The target is the cystatin fetuin-A-type domain of antihemorrhagic factor HSF from Protobothrops flavoviridis.

Target sequence: VRGDLECDDKEAKNWADDAVRYINEHKLHGHKQALNVIKNICVVPWNGDLVAVFLELNLLETECHVLDPTPVEKCTVRQQHNHAVEMDCDAKIMFNVETFKRDVFVKCH

Starting nanobody, numbered sequentially along its chain: QLQLVESGGGLVQAGGSMRLSCAASRNINYYFNGWHRQAPGKQRELVAKILASVARYADSVKGRFTISRDNTKNTVYLQMNSLKVEDTAVYYCAAGNYNGDWDYWGQGTQVTVSS

The two are predicted to dock like this:
Amino acid sequence: VRGDLECDDKEAKNWADDAVRYINEHKLHGHKQALNVIKNICVVPWNGDLVAVFLELNLLETECHVLDPTPVEKCTVRQQHNHAVEMDCDAKIMFNVETFKRDVFVKCH
Amino acid sequence: QLQLVESGGGLVQAGGSMRLSCAASRNINYYFNGWHRQAPGKQRELVAKILASVARYADSVKGRFTISRDNTKNTVYLQMNSLKVEDTAVYYCAAGNYNGDWDYWGQGTQVTVSS
């Protein structure tokens, strides 16, 4: 089991789920990614009503293609040579504390 | 599990100042942290909330109260200046999500402002 930041931490998971939803909604090819580990979360002030939420995430590739309407939570984790297929991503969520508008930026590697 | 403990309440004269503290059992940087109050016979109301260093206030306290956070101590503060008798209430520290769901609450601390 990978060490997660907080397995029962609702708010860290809420922010991470926003980033994962963005990742899956913006993939044109391949399979949906499921959240495995929140490696880091950091919230910093930006300007005006904005804060930046920075996330370091470990994701698992699922068997669901990105065009499959199945929610990622119901997708089976894909196995290759008896190991899950992992992906690490850095995400930034620009969040407006007044309007709750979110703009998500992601880089995966 | 997140635990919140308030301190710093008590009796103060109108026009005076008081600082409330809320010690969190772990890092709460990515939660909204808020102070609420409930006067006798009234509904609980949000007084101030903060995420990172971006703070918002109820109109009734703007310019008089300041919410702040010290992440090295996992502590949220409410500095209350120019106190009025109407500020008399039990003050609660809370932590919640960006949808306004306040999942964690302290037990409250009484603030009494005498004229």

Every structure and binding effect described here was computed, not measured.

The first mutant carried Ser53→Asn in the binder's CDR2, where serine rested against the target's Pro45. The predicted grip on the target stayed as it was. Asparagine made the same contact, apparently adding nothing, so serine was retained.

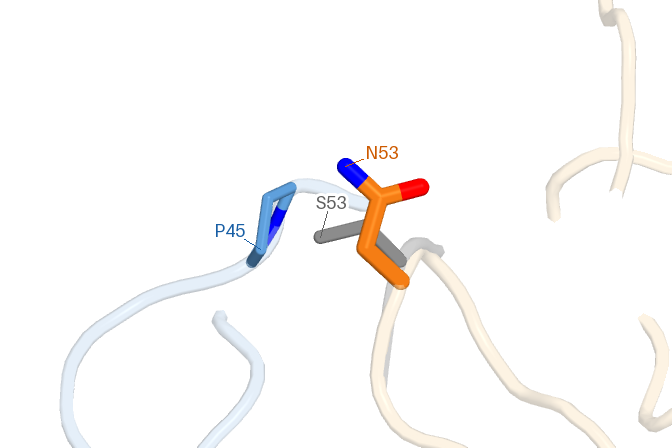
Ser53→Asn beside target Pro45, with the old side chain in gray, the new one in orange and the target in blue. Each close-up shows one of several predicted models, with close polar atoms joined by dashes; some don't hold up in repeat predictions, and the text doesn't count them.

In CDR3, Tyr98→Val replaced a tyrosine that lay against the target's Trp15, Phe95 and Arg102 and hydrogen-bonded to Asp18. In the model, this mutant looked neither better nor worse than the starting design, and it was set aside. Valine still touched Trp15, and its backbone hydrogen-bonded to target Glu11 and Arg102, perhaps offsetting the lost contacts.

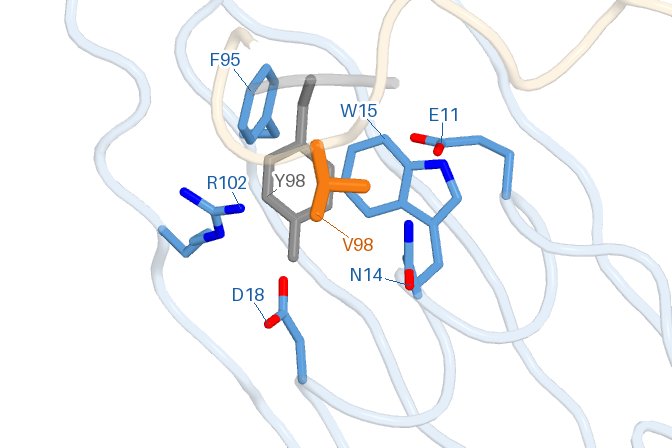
Tyr98→Val with target Glu11, Trp15, Asp18, Phe95 and Arg102.

Tyr31→Glu changed a CDR1 residue that hydrogen-bonded to target Asp9 and leaned on Asp9 and Glu11. Computed affinity was on par with the starting design. Glutamate only grazed target Glu11 and Asn14, and the binder's Tyr30 and Ala52 lost contacts. However, binder Phe32 and Lys49 reached target Phe100 and Val97, respectively, which may have compensated. Tyrosine stayed.

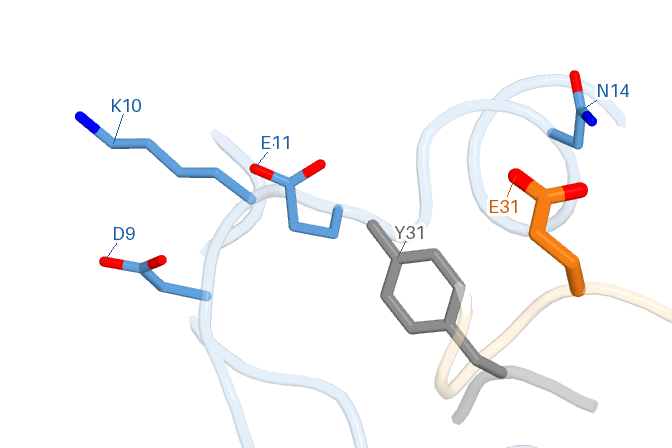
Tyr31→Glu with target Asp9, Lys10, Glu11 and Asn14.

Leu51→Ile altered a CDR2 side chain nestled among the target's Val43, Val51, Phe95 and Val97. The replacement was predicted to be detrimental to binding and was dropped. The mutant could not be placed reliably on the target, leaving no contacts to interpret. Isoleucine branches closer to the backbone than leucine and may fit this hydrophobic patch poorly.

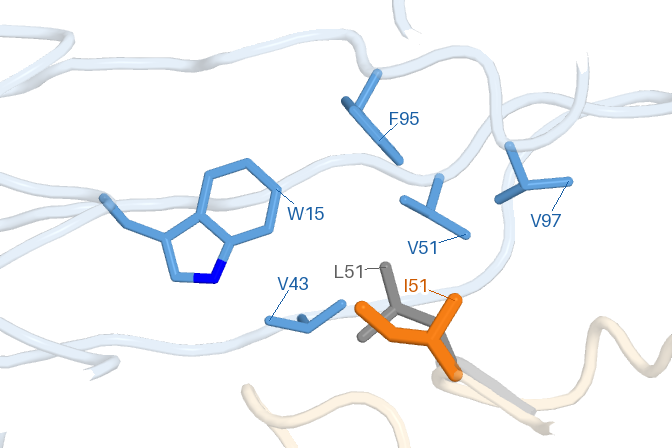
Leu51→Ile with target Val43, Val51, Phe95 and Val97.

Tyr98→Ser put a small polar residue where the binder's tyrosine met target Trp15, Asp18, Phe95 and Arg102. The modelled interaction benefited, making this the best design so far. Serine touched Trp15 and Phe95 and hydrogen-bonded to Arg102 through backbone and side chain, while binder Phe32 gained contact with target Phe100. The side-chain bond, which valine cannot form and tyrosine did not, may explain the gain.

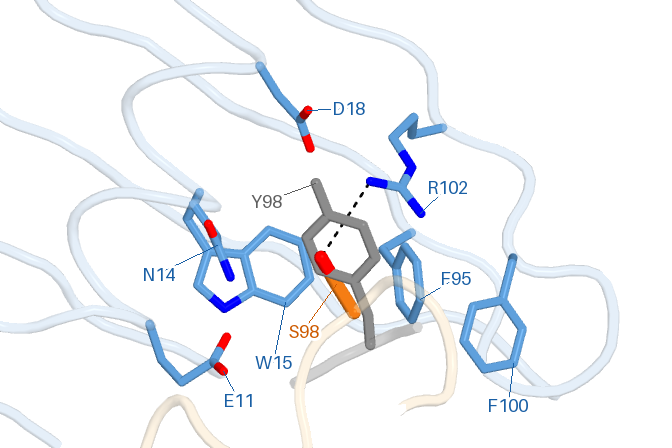
Tyr98→Ser with target Trp15, Asp18, Phe95, Phe100 and Arg102.

With Ser98 in place, Arg56→Lys changed a CDR2 residue that formed salt bridges with target Asp49 and Glu98 and lay against Val97 and Glu98. Predicted binding showed parity with the best design so far, and arginine stayed. Lysine lost the Glu98 bridge but preserved the rest, suggesting that a positive charge paired with Asp49 sufficed.

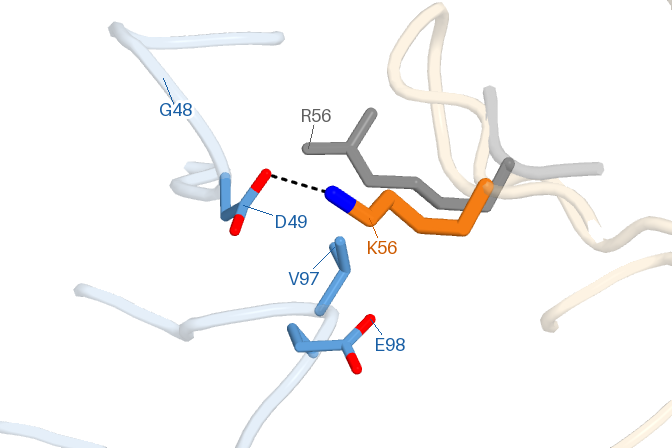
Arg56→Lys with target Gly48, Asp49, Val97 and Glu98.

The binder was next altered by Phe32→Asn, at a CDR1 ring that contacted the target's Phe95, Val97 and Phe100. Its predicted grip loosened greatly, and the replacement was discarded. No dependable bound arrangement emerged. A short polar amide was probably a poor substitute for an aromatic ring against these nonpolar side chains.

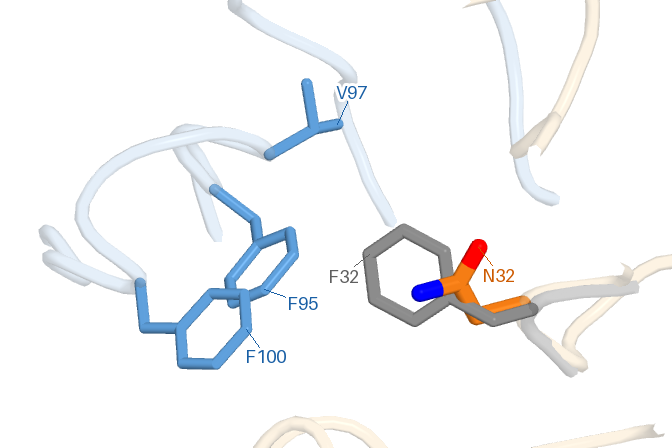
Phe32→Asn with target Phe95, Val97 and Phe100.

Arg56→His revisited the binder arginine that paired with target Asp49 and Glu98. In the model, this mutant looked like a worse binder than the best design so far and was not kept. Histidine still reached those carboxylates, but through hydrogen bonds instead of salt bridges. Unlike arginine and lysine, it is mostly uncharged at neutral pH, so lost charge was the likely cause.

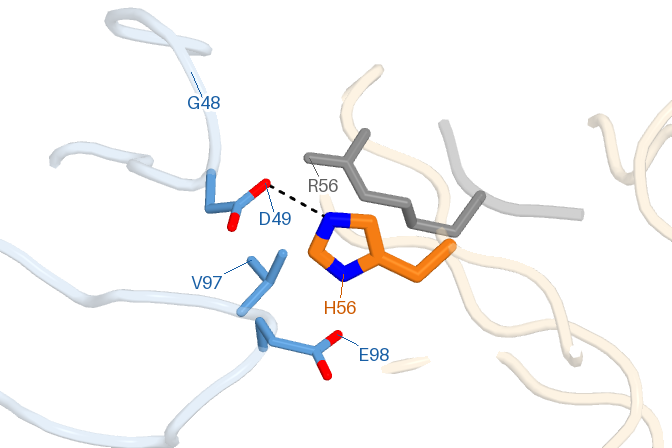
Arg56→His with target Gly48, Asp49, Val97 and Glu98.

Gly96→Arg added a long side chain at a CDR3 position that only brushed target Glu11. In silico, affinity declined, so glycine remained. Arginine reached target Phe100 and binder Tyr30 gained contact with target Val43, but binder Ser98 lost target Phe95, and binder Asp103 lost its salt bridge to target Lys10. The added bulk may have displaced the loop.

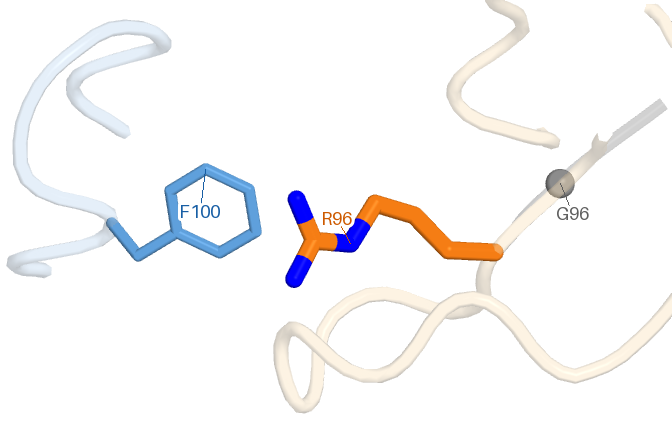
Gly96→Arg with target Phe100.

Val54→Ala trimmed a CDR2 residue that sat against the target's Pro45, Val51 and Val97. This was predicted to be neutral for binding and was not carried forward. Alanine touched only Val97, while binder Asn99 gained a hydrogen bond to target Arg102. Either valine's extra packing mattered little or the new bond made up for it.

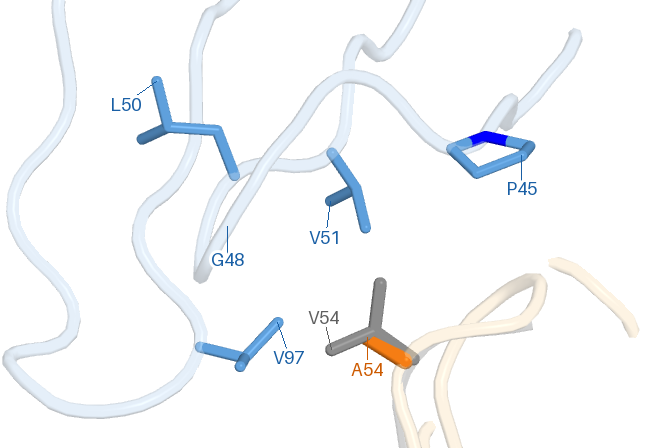
Val54→Ala with target Pro45, Val51 and Val97.

Ser98→Arg replaced the binder serine that touched target Trp15 and Phe95 and hydrogen-bonded to Arg102. The computed interaction benefited, and this became the best design so far. Arginine formed a salt bridge with target Asp18, stretched along Asn14, Trp15, Phe95 and Arg102, and used its backbone to hydrogen-bond to Glu11 and Arg102. Binder Asn99 also bonded to Arg102. The charge pairing and broader packing probably outweighed repulsion from the target's nearby Arg21 and Arg102.

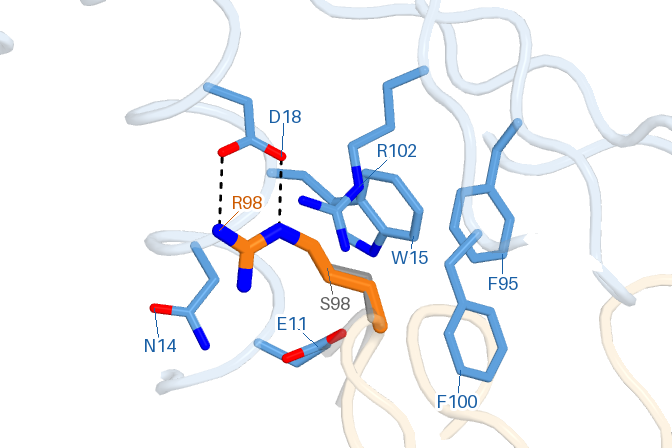
Ser98→Arg with target Glu11, Asn14, Trp15, Asp18, Phe95 and Arg102.

On the Arg98 design, Tyr30→Glu changed a CDR1 residue that lay against target Asp9, Glu11, Ala12 and Ile41, its backbone hydrogen-bonded to Trp15. The result was a large loss in predicted binding, so tyrosine stayed. Glutamate kept only the packing against Glu11 and brought negative charge close to Asp9. Lost packing and repulsion probably both contributed.

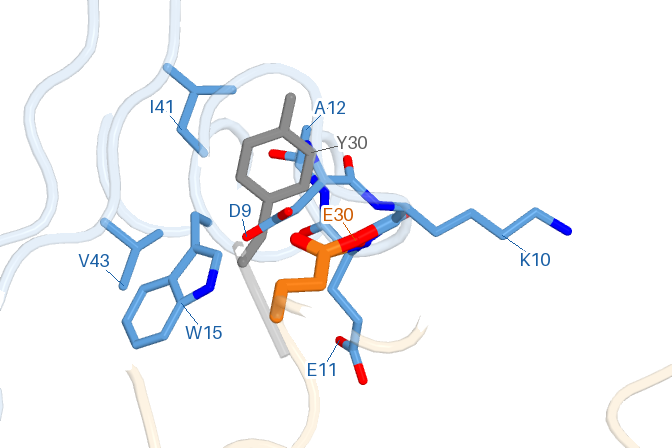
Tyr30→Glu with target Asp9, Glu11, Ala12, Trp15 and Ile41.

Tyr104→Phe removed the hydroxyl from a CDR3 residue that scarcely reached target Lys10. The binder's modelled grip was unchanged, and the replacement was left out. Phenylalanine made no lasting contact with the target, consistent with a peripheral position that contributed little.

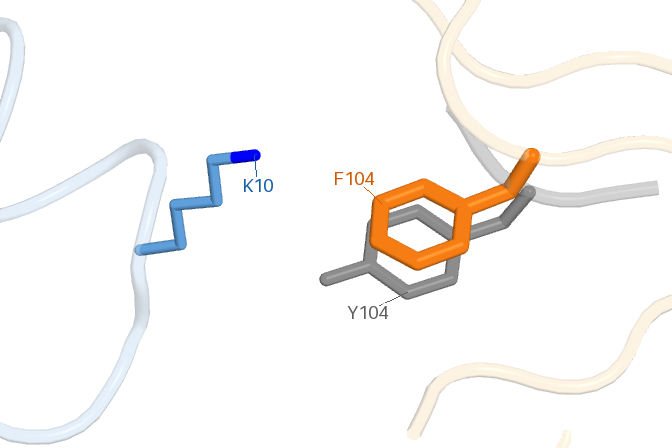
Tyr104→Phe with target Lys10.

Gly100→Asn gave a side chain to a CDR3 residue that skimmed the target's Phe100. In the prediction, this mutant looked like a weaker binder than the best design so far and was dropped. Asparagine settled against Phe100, and binder Arg56 gained contact with target Val97, so the contacts did not explain the loss. The loop may need backbone angles that glycine adopts more easily.

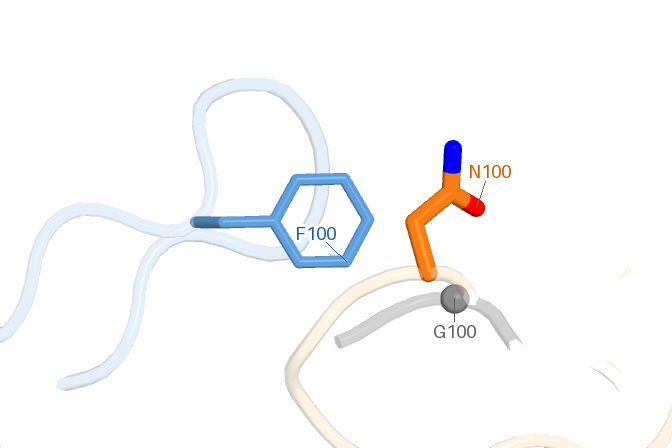
Gly100→Asn with target Phe100.

Asn99→Met replaced the CDR3 amide that hydrogen-bonded to target Arg102. Computed affinity was level with the best design so far, and asparagine remained. Methionine made only glancing contact with Arg102, and binder Arg98 no longer packed against that residue, suggesting that these particular interactions were dispensable.

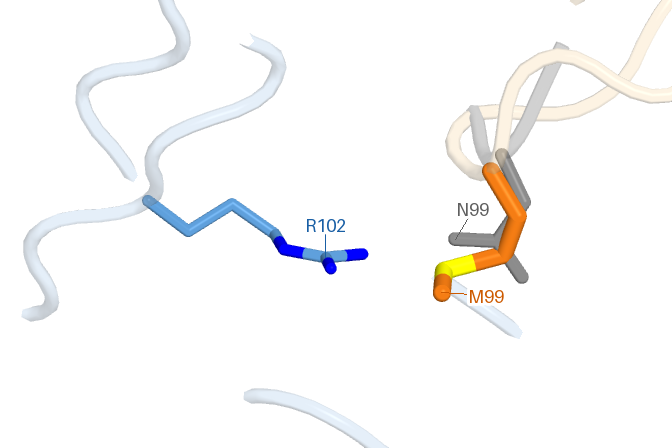
Asn99→Met with target Arg102.

Asn29→Glu introduced a negative charge at a CDR1 position in faint contact with target Val43. The replacement was predicted to be beneficial for binding and was kept. Glutamate merely brushed the target's Cys42 and Val43, so the contacts offered no clear reason for the gain.

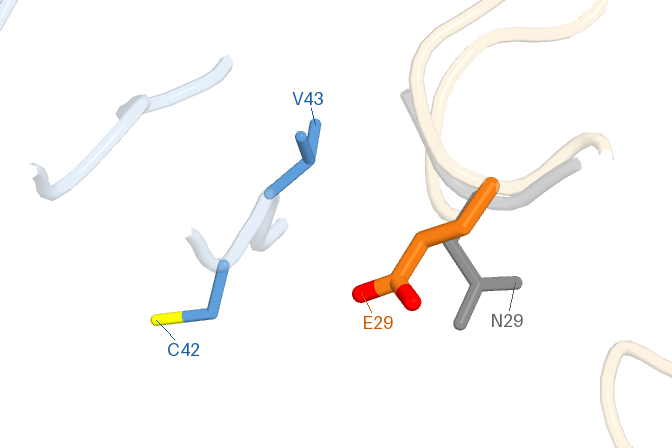
Asn29→Glu with target Cys42 and Val43.

The best design overall combined Asn29→Glu with Tyr98→Arg, reached by way of serine, and was predicted with a confident interface to bind far better than the starting nanobody.

Final sequence: QLQLVESGGGLVQAGGSMRLSCAASRNIEYYFNGWHRQAPGKQRELVAKILASVARYADSVKGRFTISRDNTKNTVYLQMNSLKVEDTAVYYCAAGNRNGDWDYWGQGTQVTVSS

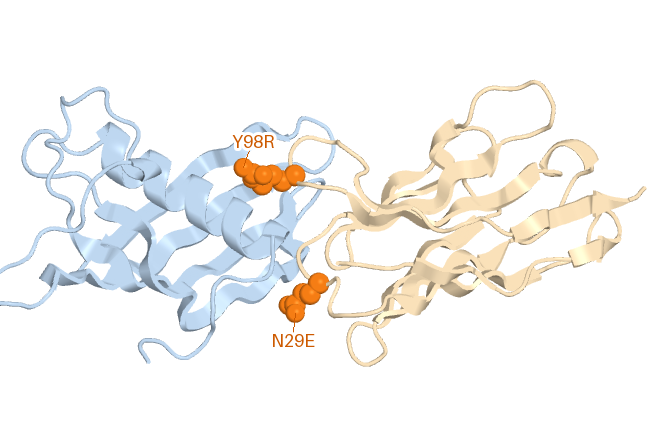
The final complex, with the target in pale blue, the binder in pale orange and side chains that differ from the start as orange spheres.

Against this target, the predictions favored a binder that covers the hydrophobic patch of Val43, Val51, Phe95, Val97 and Phe100, using an aromatic ring at binder position 32 and leucine at 51. They also favored tyrosine at 30, lying across target Asp9, Glu11, Ala12 and Ile41. Around these contacts, positive charge suited binder position 56, where arginine or lysine paired with target Asp49, and position 98, where arginine paired with target Asp18. Glutamate was preferred at 29 for reasons that remained unclear, while binder positions 31, 53, 54, 99 and 104 tolerated the replacements tried.

The predictions argued against a small polar residue at binder position 32, glutamate at 30 beside the target's Asp9, isoleucine at 51 and loss of charge at 56. They also favored keeping the binder's glycines at 96 and 100, where larger residues reached the target's Phe100 yet lowered predicted binding.